Side-chain edits in a minibinder against ribosomal protein eL30

A loop phenylalanine, with a leucine on one side and an arginine on the other, is the most distinctive residue of the site examined here. It belongs to the target, large ribosomal subunit protein eL30 from leotiomyceta. All structures and binding outcomes are computational estimates, and none has been measured.

Target sequence: MAPKKSKSDAQSIGAKLALVIKSGKVVLGYRSTLKALRSGKAKLILISANTPPLRKSELEYYSMMSKTAVHHYTGTNIELGTACGKLFRCSTMAILDAGDSDILADQQQ

Starting binder, 80 residues: MSPHERRMFRVMLKVARILADGIPENEDIEISRNYAKITYYDENGRKDEEEVLPFRSRRDKRRFLRLLRRLLRELARARQ

Predicted complex (target, then binder):
């Protein structure tokens, strides 16, 4: 169900990401995300629309090989959750341990 | 400030600078239950240095994240 609040946060992946950062394990950055994919430790990666095309293609390739779900954000509005601040953009993030969040359950489509 | 609090603030400033750039090239950040880690890479993409801040408790991690969020807000305003 909702990780922490009532039903209204079901439309916000940001709330789920905040809970992952608070209770689980994440890496932020292109190189750490690739490393997590290569080692098979990434459970989900998030790629913003403003990620350079070559990096996006590389991330998609490694996610396909490791069978890791990919969430593509639209535009420049990717937010990595309230715990890391809503006023910056981060192009790439990998979730290694969802903690108390149900974000991974939603990735079954 | 305690030595731990000084270390926390120093690491927090570095994490905030990396995240405010938006596209970290030579730094990566890991946040887990028990620590925050910054990994620095050289120009060739090889690991050069690591800096680790252990969290002393879950409350310690929550405080770190709350202060980090505040600092990122201030940095974004300063860049305008």

Each variant is made from, and compared with, the best design so far, called the reference. The starting binder is the initial reference and cannot be placed reliably on the target.

The first variant changes binder Ile23 to Val in a loop and Asp28 to His in strand 1, neither with established contacts. With these edits introduced, predicted affinity for the target falls. The variant also lacks a dependable pose, so the loss cannot be traced to either edit.

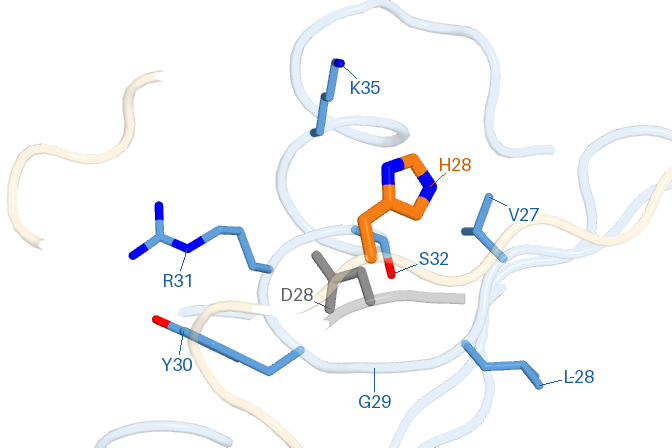
Asp28 to His near target Leu28, Gly29 and Ser32, with the old side chain in gray, the new one in orange and target residues in blue. The close-ups each come from a single predicted structure, whose polar contacts are dashed; a bond that most other predictions lack is treated as absent in the text.

Binder Glu25 to Tyr, in a loop, is paired with Ala76 to Ser in helix 2. What the original residues touch is unknown. The pair is predicted to weaken binding. It trades an acid for an aromatic ring and adds a hydroxyl to the helix, but no reliable structure shows which matters.

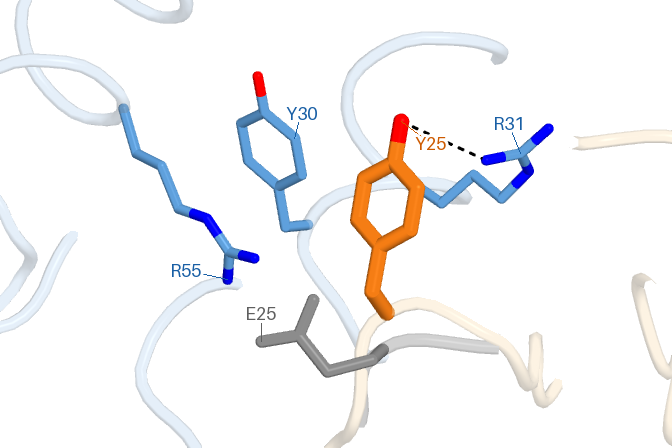
Glu25 to Tyr with target Tyr30, Arg31 and Arg55.

Lys61 to Trp replaces a flexible, charged residue of binder helix 2, its partners undefined, with a bulky ring system. For this binder, modelled association is disfavored relative to the reference. Its placement stays uncertain, leaving the cause open.

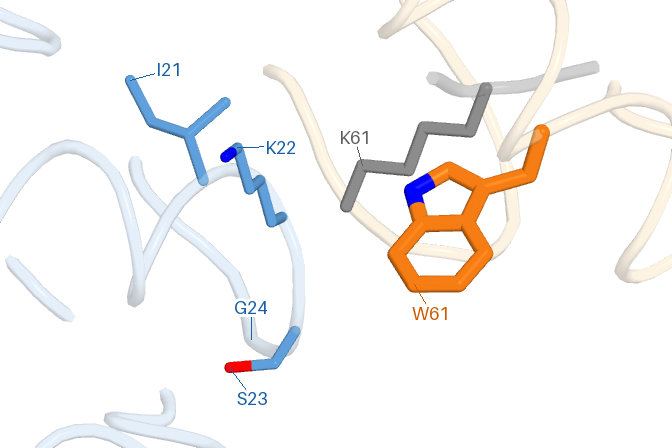
Lys61 to Trp with target Ile21, Lys22, Ser23 and Gly24.

Ile29 to Trp in binder strand 1 and Tyr35 to Trp in strand 2 enlarge two residues with no assigned contacts. Computed against the reference, the outcome is negative for binding. Crowding is conceivable, although there is no trustworthy complex in which to check it.

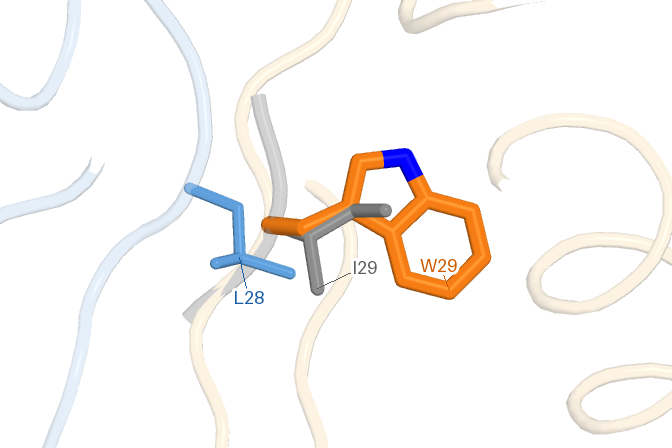
Ile29 to Trp beside target Leu28.

Glu30 to Met removes a charge from binder strand 1, where the glutamate has no known partner. With methionine introduced, predicted affinity holds about steady. The binding mode remains unresolved, and the edit is not kept.

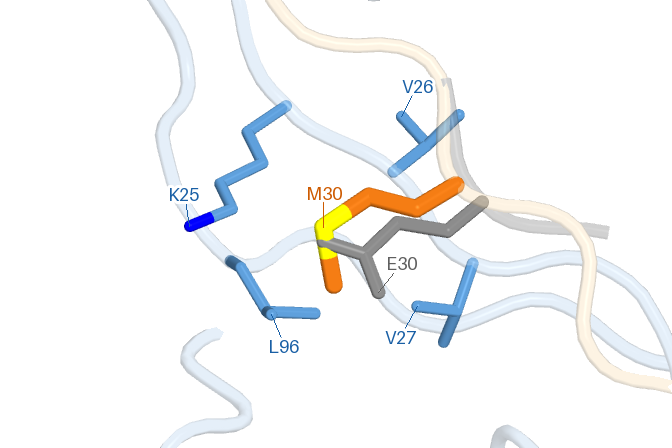
Glu30 to Met with target Lys25, Val26, Val27 and Leu96.

Leu19 to Tyr puts a phenol in binder helix 1, in place of a leucine whose contacts are undetermined. The edit weakens computed binding. No settled pose is available to explain why.

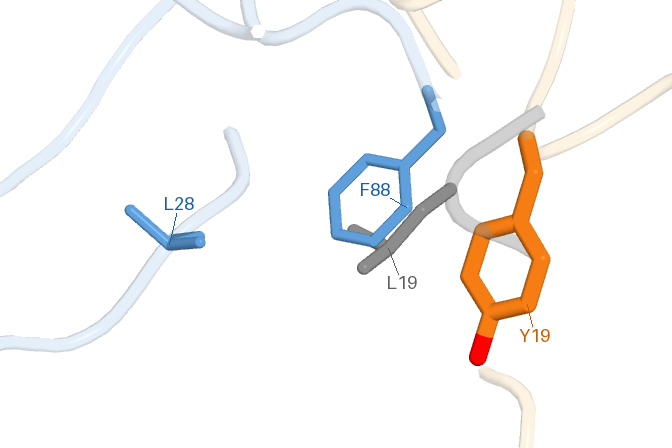
Leu19 to Tyr with target Leu28 and Phe88.

Binder Ile29 to Phe and Tyr35 to Asp add a ring to strand 1 and exchange one for an acid in strand 2, again without known starting contacts. Association is predicted to be less favorable than for the reference. Both variants with an aromatic residue at position 29 fare worse, but each has a second edit and neither docks convincingly.

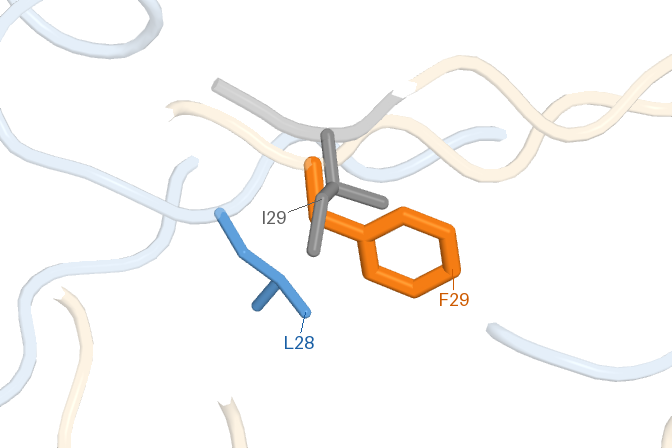
Ile29 to Phe beside target Leu28.

Glu30 to Leu gives binder strand 1 a branched hydrocarbon where the acid has no defined partner. The computed effect on binding is negative. Contacts offer no explanation, but since methionine is tolerated here, leucine's shape is a likelier cause than loss of charge alone.

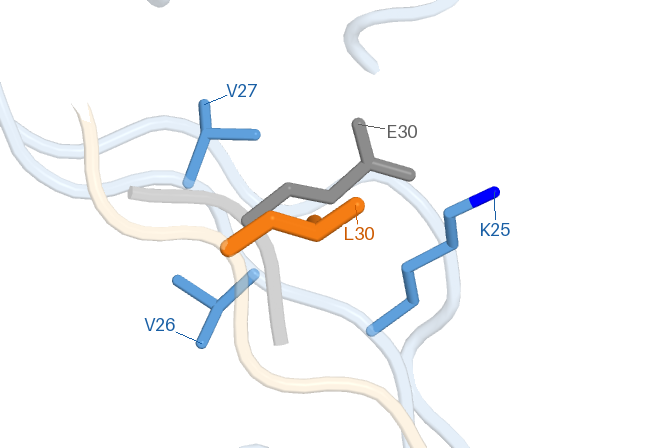
Glu30 to Leu with target Lys25, Val26 and Val27.

Leu72 to Val shortens a hydrophobic residue of binder helix 2 that has no established contact. With valine introduced, predicted affinity rises. The binder now adopts a defined pose, with Val72 against target Cys84 and strand 1 hydrogen-bonded to a target strand. The smaller side chain may let the helix settle against this surface. The edit is carried forward in the new reference.

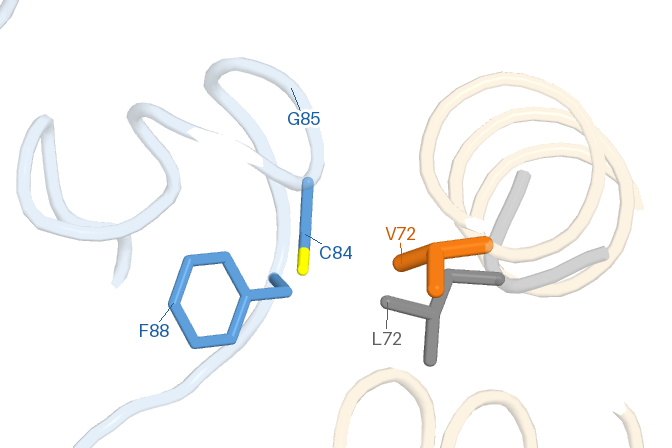
Leu72 to Val with target Cys84, Gly85 and Phe88.

The next variant combines Ile29 to Val with Lys61 to Tyr. Binder Ile29 rests on target Leu28 and shares a backbone hydrogen bond with it. Binder Lys61 lies along target Lys22 and hydrogen-bonds to the backbone of target Ile21, Lys22 and Gly24. Together the edits greatly weaken predicted binding, and the pose becomes uncertain. A lysine ammonium group suits the exposed carbonyls at a helix end in a way tyrosine cannot match, which would also fit the earlier tryptophan result. Valine offers less packing surface, however, and may share responsibility.

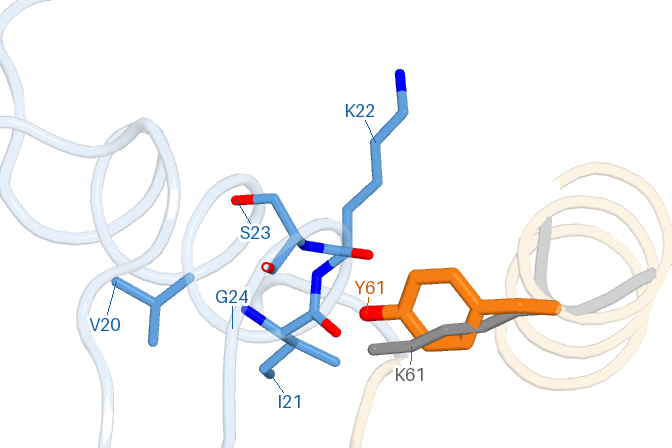
Lys61 to Tyr near target Ile21, Lys22 and Gly24, with the variant laid onto the earlier design's pose.

Asp28 to Gly in binder strand 1 comes with Lys47 to Val in a loop. The aspartate contacts target Gly29 and Ser32, hydrogen-bonding to the serine's side chain and backbone, while the lysine sits near target Lys35. For the binder carrying both edits, modelled association is strongly favored over the reference. Binder Gly28 only grazes target Leu28 and Ser32, and Val47 scarcely reaches target Lys35. Nearby, binder Glu25 gains packing with target Tyr30 and a salt bridge to target Arg31, which also forms a hydrogen bond with binder Asn26. Binder Ile31, Arg69 and Val72 lose their contacts with target Ile21, Ala83 and Cys84, respectively. Glycine plausibly lets the adjoining loop engage, while valine removes a repulsion between positive charges, though this variant cannot apportion the gain. Both edits join Val72 in the reference.

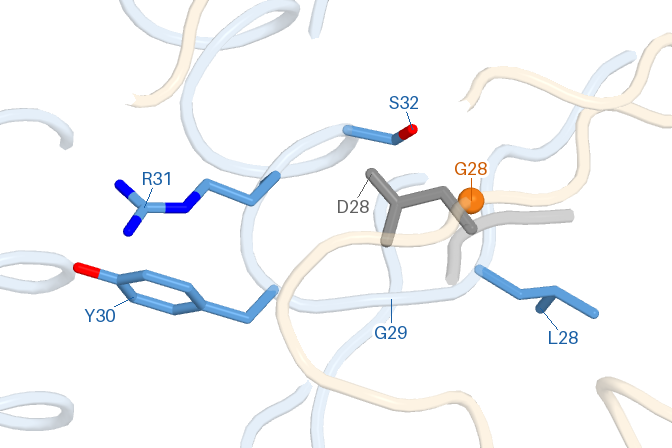
Asp28 to Gly with target Leu28, Gly29, Tyr30, Arg31 and Ser32.

Ile31 to Ala trims a residue of binder strand 1 whose backbone pairs with that of target Val26. Computed against the reference, the outcome is strongly negative. Alanine keeps that hydrogen bond, and binder Ile23 gains contact with target Gly29, but binder Arg33 loses its backbone bond to target Gly24. The isoleucine side chain may brace the strand so that the following loop stays aligned.

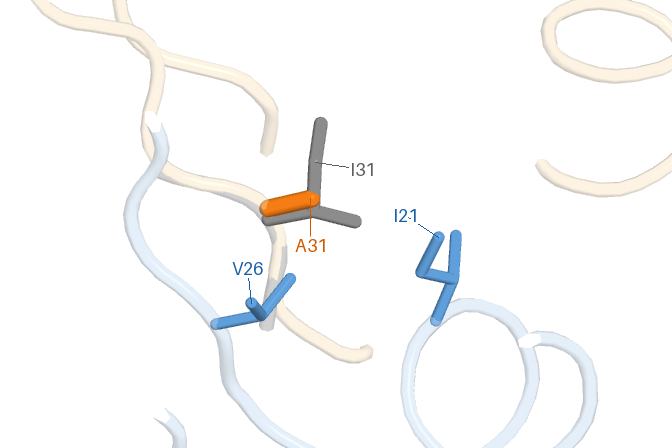
Ile31 to Ala with target Ile21 and Val26.

Gly28 to Ala adds a methyl group where the binder lightly brushes target Leu28 and Ser32. With alanine introduced, predicted affinity falls sharply. Its own contacts are much the same, but binder Glu25 leaves target Tyr30 and binder Arg73 leaves target Leu87, while binder Ile31 regains target Ile21. These distant changes suggest that glycine's small size or backbone freedom governs how the whole binder seats.

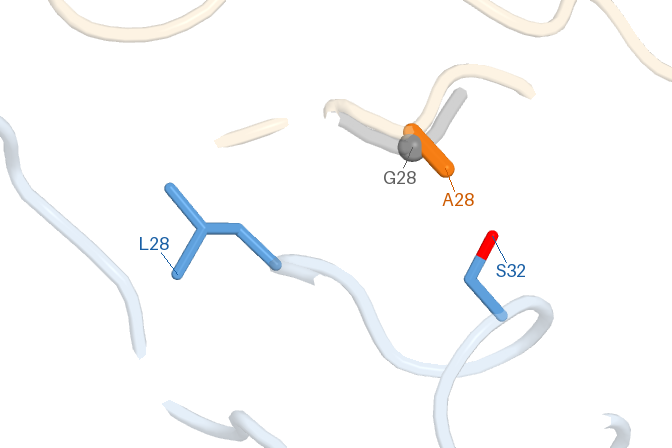
Gly28 to Ala with target Leu28 and Ser32.

Binder Glu25 to Asp and Gly28 to Asp are made together. The glutamate lies against target Tyr30 and Arg55 and forms salt bridges with target Arg31 and Arg55, whereas the glycine makes only glancing contact. The edits are predicted to weaken binding greatly. Binder Asp25 keeps the bridge to Arg55 but meets Arg31 through a backbone hydrogen bond. Binder Asp28 touches target Gly29, Arg31 and Ser32 and hydrogen-bonds to the serine, while binder Asn26 loses its bond to Arg31. Given the alanine result, a side chain at position 28 probably costs more than its contacts return, although the shorter reach at position 25 may contribute.

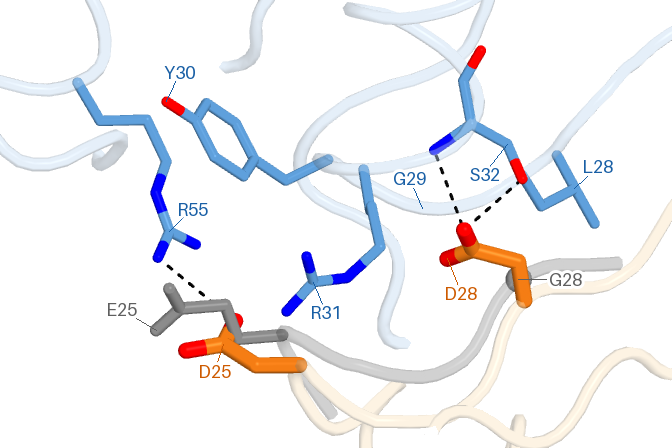
Glu25 to Asp and Gly28 to Asp with target Gly29, Tyr30, Arg31, Ser32 and Arg55.

Ala20 to Glu in binder helix 1 accompanies Ile29 to Lys. The alanine just reaches target Arg89, and the isoleucine both packs and pairs its backbone with target Leu28. Modelled association is strongly disfavored relative to the reference, and no reliable pose remains. A charge beside the target leucine is a plausible cause, but the effect of the glutamate cannot be separated from it.

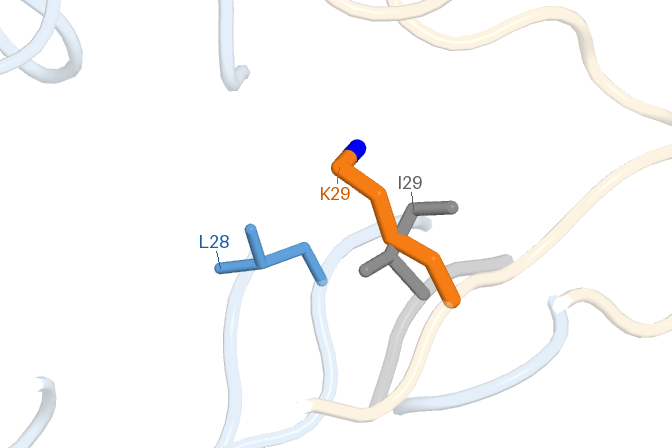
Ile29 to Lys beside target Leu28.

Ile23 to Arg is combined with Tyr41 to Ala. Binder Ile23 nestles against target Leu28, Phe88 and Cys90, while binder Tyr41, in strand 2, covers target Arg31 and Ser32 and hydrogen-bonds to the serine. The computed outcome is a large loss of binding. The new arginine finds no lasting contact, and the alanine only skims target Arg31. A charged group probably suits the hydrophobic patch poorly, and a methyl cannot replace the tyrosine's ring and hydroxyl, so either edit could dominate.

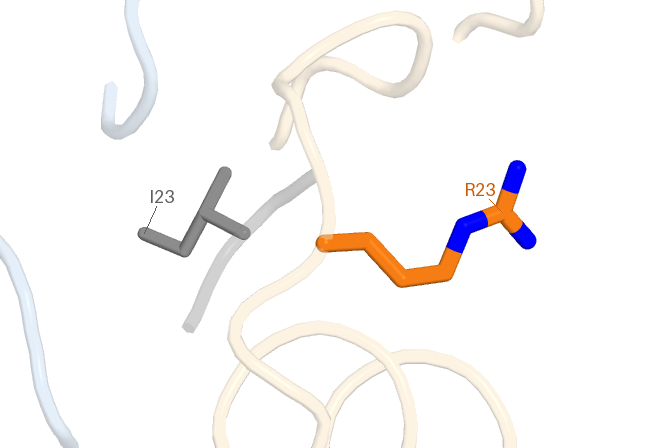
Ile23 to Arg, with the old binder laid onto the new pose and no target residue near enough to be drawn.

Val47 to Ile extends a binder loop residue in marginal contact with target Lys35. With isoleucine introduced, predicted affinity is essentially unchanged. The larger side chain now rests against the lysine, but this packing apparently adds little. The reference keeps valine.

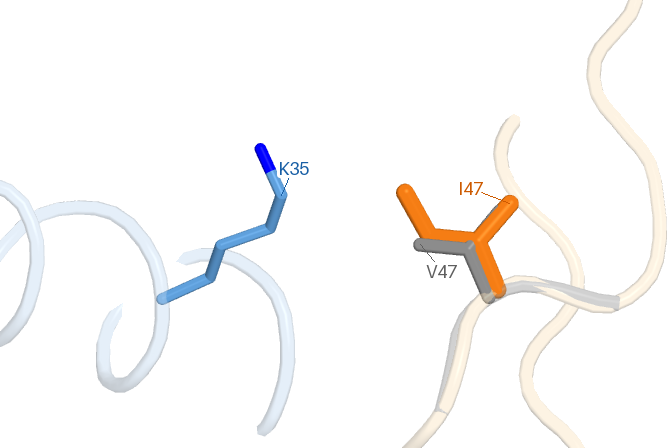
Val47 to Ile beside target Lys35.

Glu25 to Lys reverses the charge of the binder residue that lies on target Tyr30 and bridges to target Arg31 and Arg55. The edit leaves predicted binding about the same. Lysine still packs against Tyr30 and Arg55, despite the like charge of Arg31 nearby. Binder Ile23 exchanges target Cys90 for Gly29, and binder Ile31 and Val72 gain target Ile21 and Phe88, respectively. Length may matter more than charge here, or the new packing may offset the lost salt bridges. The reference keeps glutamate.

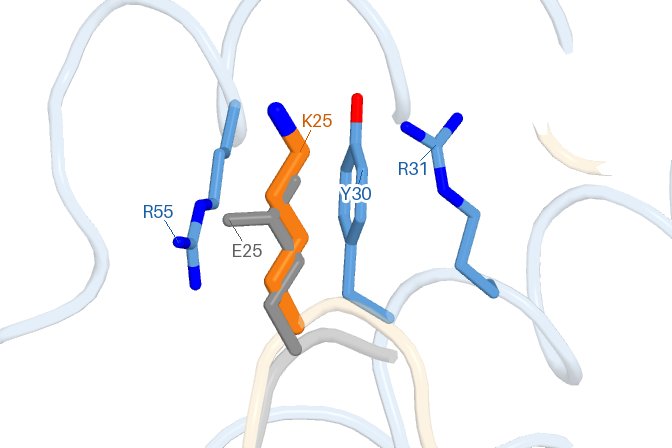
Glu25 to Lys with target Tyr30, Arg31 and Arg55.

The best design overall carries Asp28 to Gly, Lys47 to Val and Leu72 to Val. It is predicted to bind far better than the start, with a confidently modelled interface.

Final binder: MSPHERRMFRVMLKVARILADGIPENEGIEISRNYAKITYYDENGRVDEEEVLPFRSRRDKRRFLRLLRRLVRELARARQ

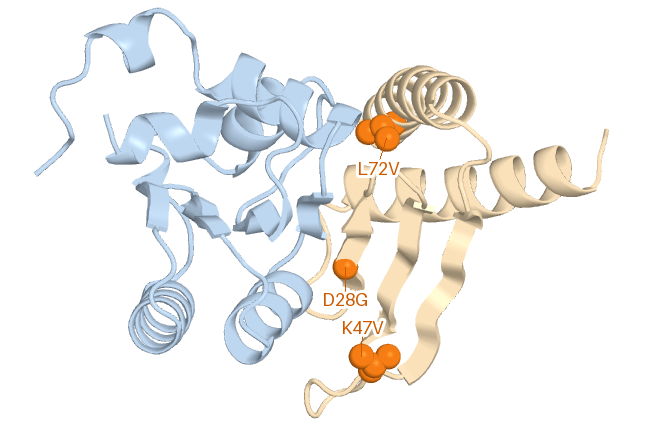
The final complex, with the target in pale blue, the binder in pale orange and side chains that differ from the start as orange spheres.

The predictions favor a binder that pairs a strand with target Val26 and Leu28, here through Ile31 and Ile29, with glycine just before them at position 28. Hydrophobic binder residues Leu19 and Ile23 cover target Phe88, and Ile23 also reaches target Leu28 and Cys90. On one flank, binder Lys61 hydrogen-bonds to the backbone of target Ile21 and Lys22, and binder Arg33 engages target Ser23, Gly24 and Asp97. On the other, a long side chain at binder position 25 lies on target Tyr30 and Arg55, while binder Asn26 and Tyr41 hold target Arg31. Binder Glu30 and Glu50 form salt bridges with target Lys25 and Lys35, respectively, though neither is tested in this pose. Valine is preferred to leucine at binder position 72, even without a lasting contact, and valine or isoleucine serves at position 47.

The predictions disfavor even a methyl at binder position 28, truncation of Ile31 and an aromatic ring in place of Lys61. Replacing binder Ile23, Ile29 or Tyr41 also looks unfavorable, although that evidence comes only from paired edits.